# Mutating a minibinder against bacterial ribonuclease H

The target is bacterial ribonuclease H, an enzyme that cleaves the RNA strand of RNA–DNA hybrids. The site combines a helical stretch with a neighbouring strand and presents arginine, histidine and tryptophan side chains.

Target sequence: MTEARTGTGTGTGTGTGTGTAGADGAKRVTIHTDGACSGNPGPGGWGAILEWDGRSRELKGAEPQTTNNRMELTAAIMALEALRRPCAVDLHTDSQYLRQGITAWIHGWKRNGWKTADKKPVKNVDLWQRLDAAIGRHQVRWHWVRGHAGHDLNERADALAREAIAELRAAARERAAGSSG

The starting design, a 72-residue minibinder: EEEEEEEEREIRRVLREMGWEEIEPGIFRLKSDPDVILRMVFEDGEWILTVTDKVTGSSTEQAFKENPDSLR

Predicted structure:
């Protein structure tokens, strides 16, 4: 059936959501994410690779002043938000920060209104709340990757993040050179 | 052989460091939040951890490869 799965032509649009998870009957998406930061804080980048049914899609972005932990969160958020329909997601990351938050911290945060014991907002609460909402739209299984052993996709996600950082640094140097800085 | 034992031992160590206590073989409770339960099951050469919040009913699944905290 020519099923007007909007993602038909290509599952590919632009990382914008699609009406369907892009596969016949199997709504399984494999995601690999990585975040990087040049300096701490400093210019940061993130990369994500989404795969389903033999298709592949890359996402990336950068920010001029951020932290590695925020970039790790952003990569996961942007990848999950790119899915237009509920999916079964296998999300791979080597972020220990995400691991600790997802495995342990987030449960208490959701119950206590996202506050620390001192009643201050949890660090990076804006991104954590966004991630929690994105997770809730899908069935997410987290895969905590130990290094880059054996999978080019983890390396590719890292390369995307670093490329974005390099582009930001180059732009900053051009501004400095233009002002004789 | 001992690969499963090494992985299991490492996972248990990491879980204890993160604040989990084992209440039954393969079942953990978060010390700071006793309504959060973790069940660890060995499946096809990997340890799969399922975390369930008994208050909300929500759950997440997590998989550990071989060395959950090394190789960085």
């Amino acid at each position: 059936m020519t099923e007007a799965r909007t993602g038909t032509g290509t599952g590919t649009g632009t990382g914008t959501g699609t009406g369907t998870a892009g596969a016949d009957g199997a709504k399984r998406v494999t995601i690999h994410t990585d975040g990087a930061c040049s300096g701490n804080p400093g210019p940061g980048g993130w990369g994500a690779i989404l795969e389903w049914d033999g298709r592949s899609r890359e996402l990336k972005g950068a920010e001029p002043q951020t932290t590695n932990n925020r970039m790790e969160l952003t990569a996961a958020i942007m990848a999950l938000e790119a899915l237009r329909r509920p999916c079964a997601v296998d999300l791979h990351t080597d972020s220990q920060y995400l691991r600790q938050g997802i495995t342990a911290w987030i449960h208490g945060w959701k119950r206590n209104g996202w506050k620390t014991a001192d009643k201050k907002p949890v660090k990076n609460v804006d991104l954590w709340q966004r991630l929690d909402a994105a997770i809730g739209r899908h069935q997410v299984r987290w895969h905590w990757v130990r290094g880059h052993a054996g999978h080019d996709l983890n390396e590719r996600a890292d390369a995307l993040a670093r490329e974005a950082i390099a582009e930001l640094r180059a732009a900053a140097r051009e501004r400095a050179a233009g002002s004789s800085g | 052989e001992e690969e499963e034992e090494e992985e299991e031992r490492e996972i248990r160590r990491v879980l204890r460091e993160m604040g989990w206590e084992e209440i039954e073989p393969g079942i953990f409770r978060l010390k700071s939040d006793p309504d959060v339960i973790l069940r660890m099951v060995f499946e096809d050469g990997e340890w799969i951890l399922t975390v369930t919040d008994k208050v909300t009913g929500s759950s997440t699944e997590q998989a550990f490869k071989e060395n959950p905290d090394s190789l960085r």

Everything said here about binding, structures and outcomes alike, comes from computed predictions rather than measurements. Each step mutates the reference, meaning the best design so far, and is compared with it.

## Step 1: Val36Ser

Val36, on the binder's third strand, rests against the target's His107. With serine in its place, predicted affinity falls. The complex cannot be modelled reliably, but a small hydroxyl group probably covers the histidine ring less well than valine's nonpolar branch.

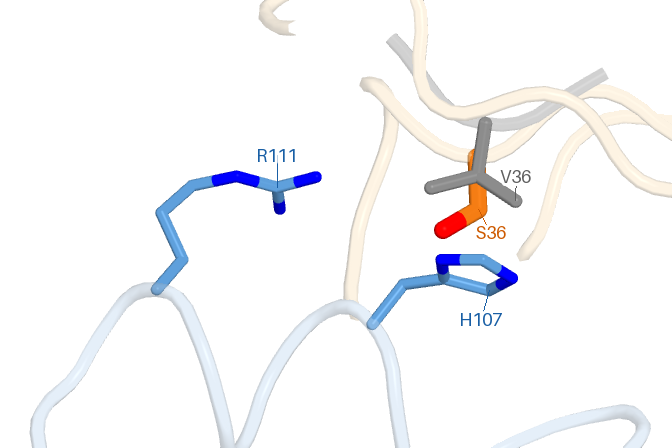
Val36Ser near target His107 and Arg111, with the old side chain gray, the new one orange and target residues blue. Only one of the repeated predictions is pictured each time, with dashes for its possible hydrogen bonds; the text counts only contacts that most of the models share.

## Step 2: Glu61Ala

Glu61, on the binder's fifth strand, lies along target Arg141 in a salt bridge, while its backbone pairs with target Trp142. The alanine variant scores below the reference. Its placement is uncertain, though losing the charge that complements Arg141 is a plausible cause.

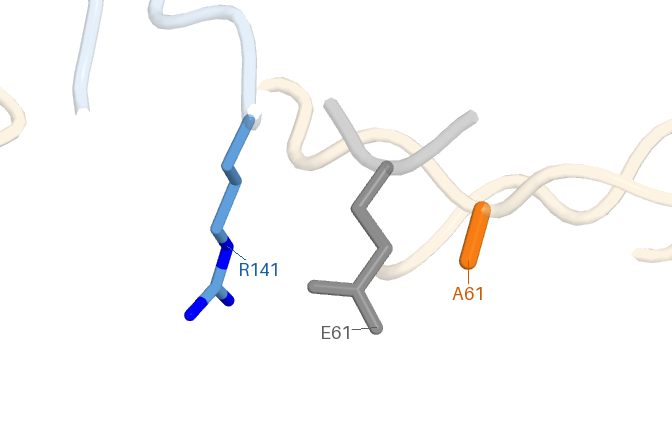
Glu61Ala beside target Arg141.

## Step 3: Ala63Tyr

Further along that strand, Ala63 touches the target's His143 and makes backbone hydrogen bonds with its Trp142 and Trp144. Tyrosine scores about level with alanine and is not kept. No dependable binding geometry emerges to show how the ring is accommodated.

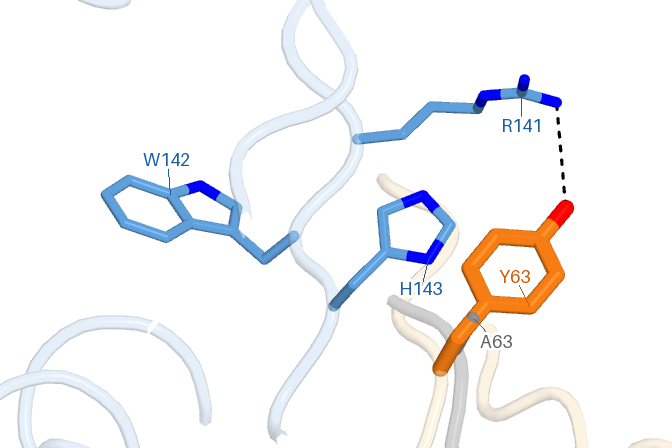
Ala63Tyr with target Arg141, Trp142 and His143.

## Step 4: Asn67Ala

Asn67, in a binder loop, only grazes target Arg146. Alanine is predicted to be tolerated, without clear gain, so the starting design remains the reference. Ala67 makes a backbone hydrogen bond to Arg146, and binder Glu66, Pro68 and Ser70 gain contacts with target Arg146, Arg99 and Gln96, respectively. Added contacts need not mean a better score.

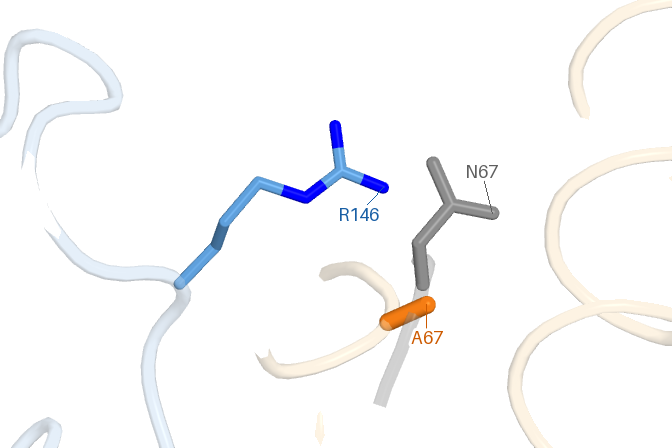
Asn67Ala next to target Arg146.

## Step 5: Trp20Tyr + Lys65His

Trp20, on the binder's second strand, sits against target Thr103 and Ala104. Lys65, on the fifth, just brushes target Trp144. Predicted affinity rises sharply, and the double mutant becomes the reference.

Tyr20 still packs against Thr103 and now hydrogen-bonds to its backbone. His65 hydrogen-bonds to the target's His143, nestles against His143, Trp144 and Val145, and pairs with the Trp144 backbone. Both halves of the site appear better engaged, but the credit cannot be divided between the mutations.

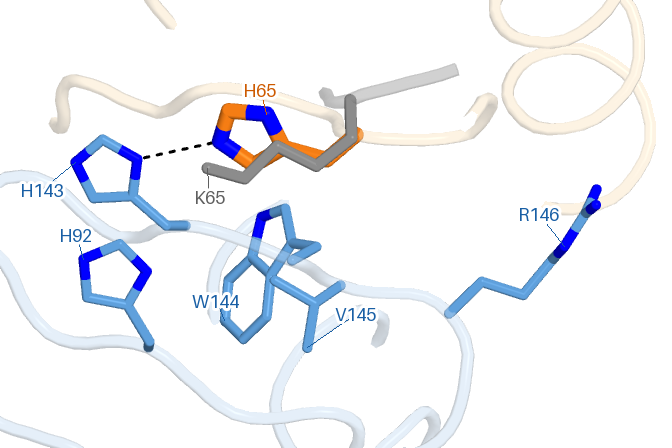
Lys65His among target His92, His143, Trp144, Val145 and Arg146.

## Step 6: Tyr20Gln + His65Phe

Binder Tyr20 holds target Thr103, and binder His65 engages the target strand from His143 to Val145. This pair of mutations scores far below the reference. No trustworthy model of the complex results. Glutamine lacks the aromatic ring and phenylalanine lacks histidine's hydrogen-bonding nitrogens, so either or both could be responsible.

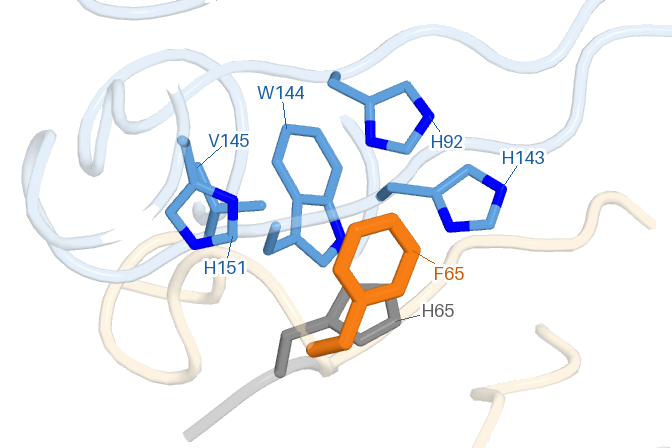
His65Phe, laid onto the earlier design's pose, near target His143, Trp144 and Val145.

## Step 7: Ala63Asn

Binder Ala63 pairs with the target strand and contacts its His143. The asparagine variant is predicted to bind more weakly. Those contacts survive, but binder Glu46 loses a salt bridge with target Arg141, and binder Thr60 leaves target Ile102. A polar amide may suit this spot poorly, and asparagine generally disfavors strands.

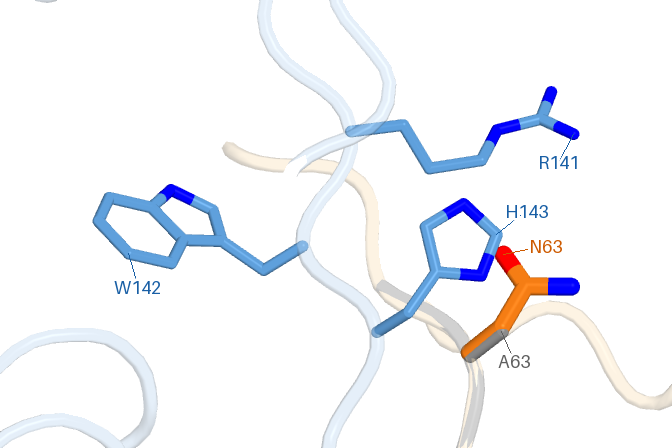
Ala63Asn facing target Arg141, Trp142 and His143.

## Step 8: Asp53Thr

Asp53, on the binder's fourth strand, leans on target His107 and forms a salt bridge with target Arg111. Threonine is predicted to be severely damaging. The binder can no longer be placed with confidence, possibly because a neutral side chain cannot replace that charge pair.

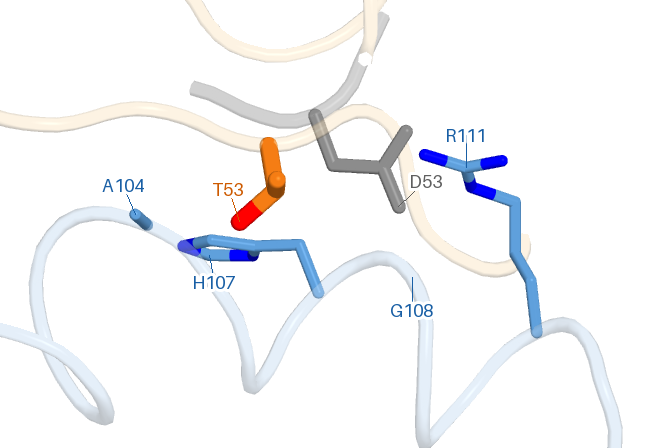
Asp53Thr, superimposed on the earlier design's pose, with target Ala104, His107, Gly108 and Arg111.

## Step 9: Glu61Gln

Binder Glu61 forms a salt bridge with target Arg141, and glutamine offers nearly the same shape without the charge. Predicted affinity falls. Gln61 still lies against Arg141, hydrogen-bonds to it and keeps the backbone pairing with target Trp142. Binder Ser58 and Thr60 lose their contacts with target His107 and Ile102. Together with the alanine result, this suggests that the charge itself matters.

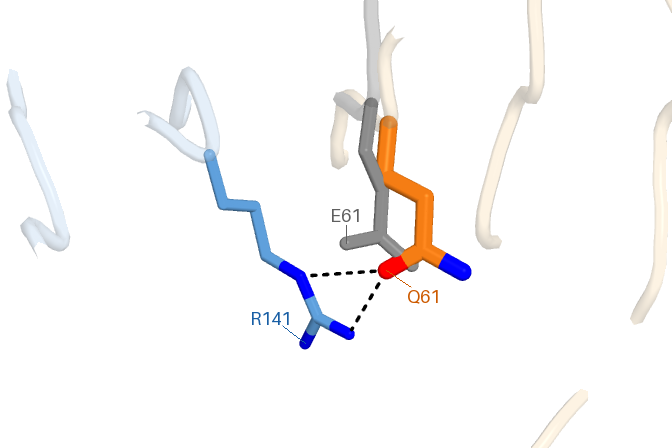
Glu61Gln alongside target Arg141.

## Step 10: Val55Arg

From a binder loop, Val55 presses against target Arg111. The arginine variant is inferior by the score. Arg55 maintains the packing but brings positive charges close together, so repulsion is the likely cost. Binder Asp53 and Ser58 also lose touch with target His107, as does binder Thr60 with target Ile102.

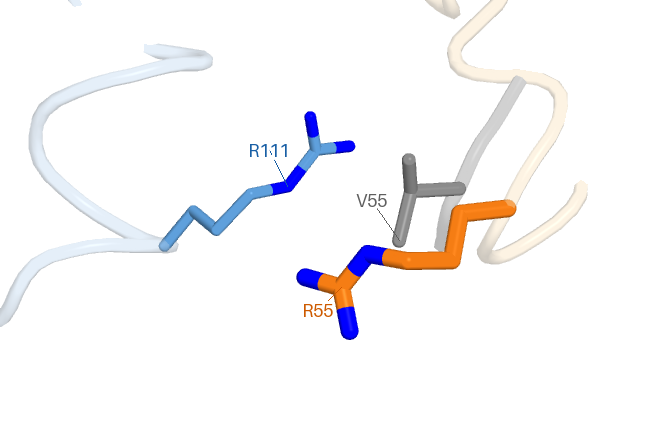
Val55Arg beside target Arg111.

## Step 11: Asp53Tyr

Here an aromatic ring replaces the binder aspartate that contacts target His107 and Arg111. Predicted affinity falls steeply. The modelled arrangement is unreliable, but tyrosine shares threonine's lack of charge, which points to the lost salt bridge.

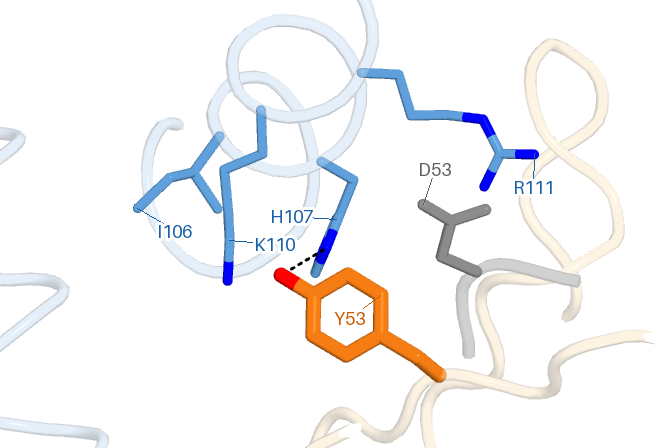
Asp53Tyr with target Ile106, His107, Lys110 and Arg111.

## Step 12: Thr60Ser + His65Met

On the binder's fifth strand, Thr60 touches target Ile102, while His65 packs and hydrogen-bonds along the target strand. The double mutant is predicted to bind much more weakly.

Ser60 has no persistent target contact, Met65 merely skims target Trp144 and Arg146, and binder Ser58 loses its hydrogen bond to target His107. Losing the histidine's network is a plausible cause, although neither mutation is tested alone.

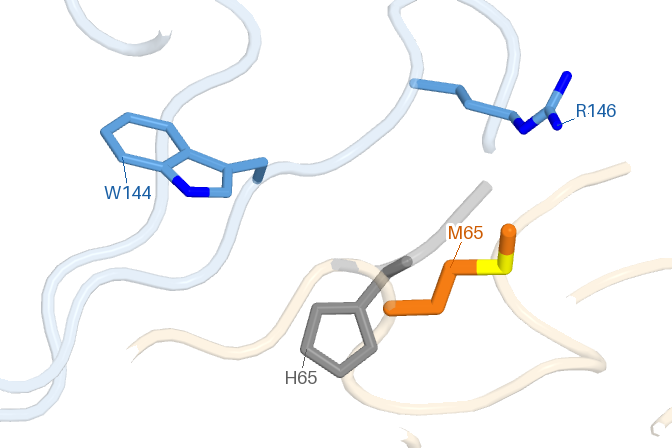
His65Met near target Trp144 and Arg146, with the old binder laid onto the new pose.

## Step 13: Glu66Met

Glu66, in the loop after the binder's fifth strand, forms a salt bridge with target Arg99. The methionine variant scores above the reference and replaces it.

Met66 lies against target Trp144 and makes a backbone hydrogen bond to target Arg146, which binder Pro68 now also touches. The contacts of binder Ser58 and Thr60 disappear, so they seem dispensable here. Covering tryptophan with a flexible nonpolar chain is probably worth more than the old salt bridge.

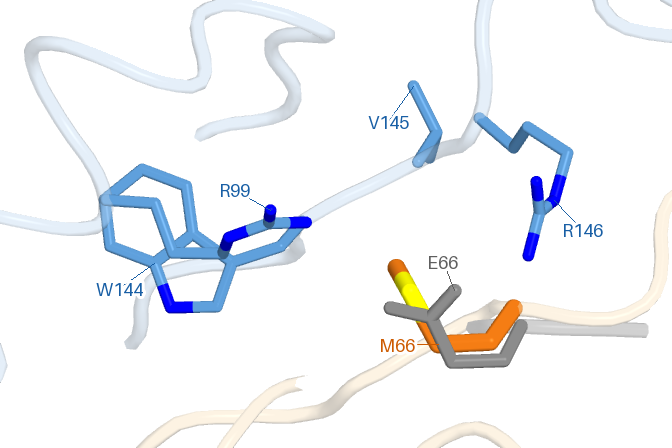
Glu66Met among target Arg99, Trp144, Val145 and Arg146.

## Step 14: Ala63Val

Binder Ala63 meets target His143 between its backbone bonds to target Trp142 and Trp144. With valine, the design is predicted to bind more tightly and becomes the reference.

Val63 retains those contacts and also reaches target Arg141. Compact, branched and well suited to strands, valine may add packing in a way that neither polar asparagine nor bulky tyrosine can.

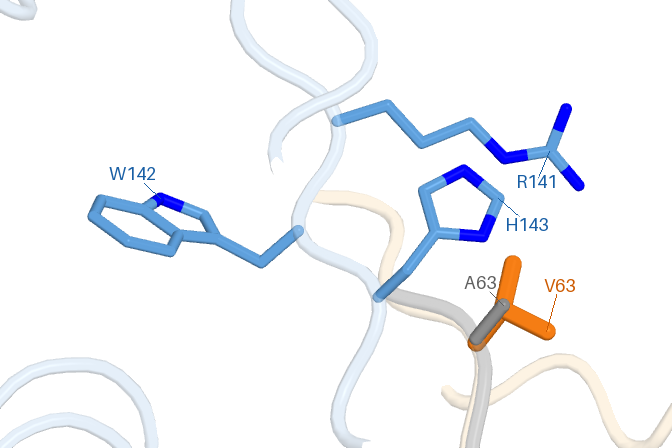
Ala63Val opposite target Arg141, Trp142 and His143.

## Step 15: Met66Ala

Binder Met66 covers target Trp144 and has a backbone hydrogen bond to target Arg146. Trimming it to alanine leaves the design far inferior by the score.

Ala66 makes only glancing contact with Arg146. Binder Asp53 slips off target His107, although binder Glu61 gains a backbone bond with target Trp142. A methyl group is presumably too short to reach Trp144, supporting the value of methionine's packing.

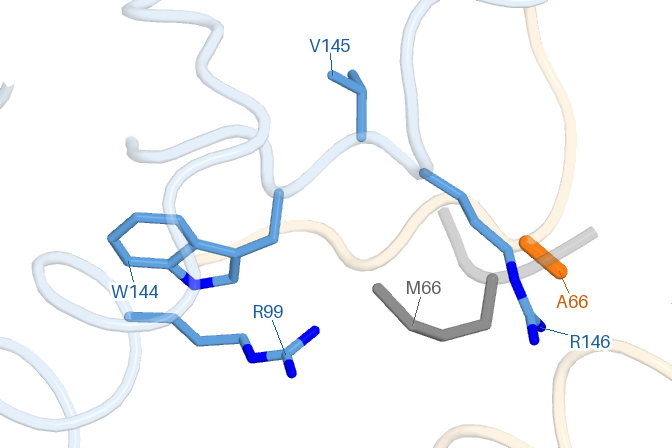
Met66Ala with target Arg99, Trp144, Val145 and Arg146.

## Step 16: Asp53Tyr

In the reference that now carries Val63 and Met66, binder Asp53 still touches target His107 and pairs with target Arg111. Tyrosine is again predicted to be highly damaging. No reliable pose is found, and the gains along the target strand apparently cannot make up for the missing aspartate.

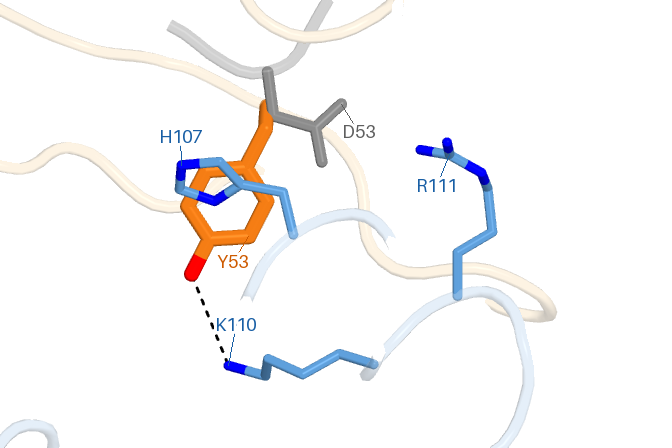
Asp53Tyr near target His107, Lys110 and Arg111.

## The resulting design and what the target wants

The best design is that of step 14, carrying Trp20Tyr + Ala63Val + Lys65His + Glu66Met. It scores far above the start, and its interface is predicted with confidence.

Final sequence: EEEEEEEEREIRRVLREMGYEEIEPGIFRLKSDPDVILRMVFEDGEWILTVTDKVTGSSTEQVFHMNPDSLR

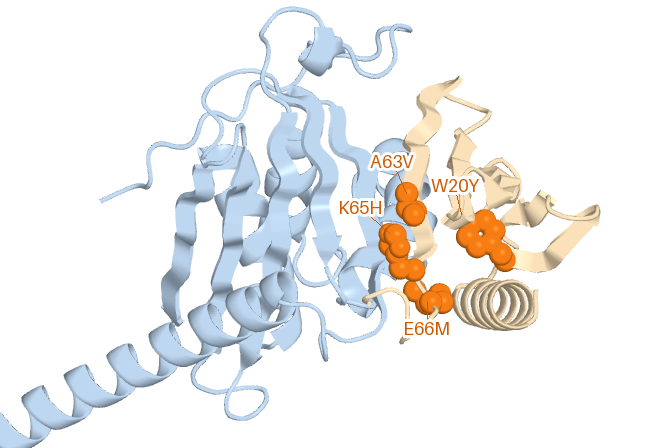
The whole final complex, with the target pale blue, the binder pale orange and side chains that differ from the start as orange spheres.

Along the target strand from Arg141 to Arg146, the predictions favor backbone pairing supported by well-fitted side chains: compact valine at binder position 63, hydrogen-bonding histidine at 65, and long, nonpolar methionine at 66 against target Trp144.

On the helical side, they favor nonpolar Val36 against target His107, and negative Asp53 with uncharged Val55 at target Arg111. Binder Tyr20 offers both a ring and a hydrogen bond to target Thr103, though it and His65 are only ever changed as part of double mutations. Negative charge at binder position 61 is preferred where tested, even though Glu61 is not among the final design's main contacts.

The predictions argue against neutralizing binder Asp53, placing positive charge beside target Arg111, shortening binder Met66, or putting small polar side chains at binder positions 36 and 63.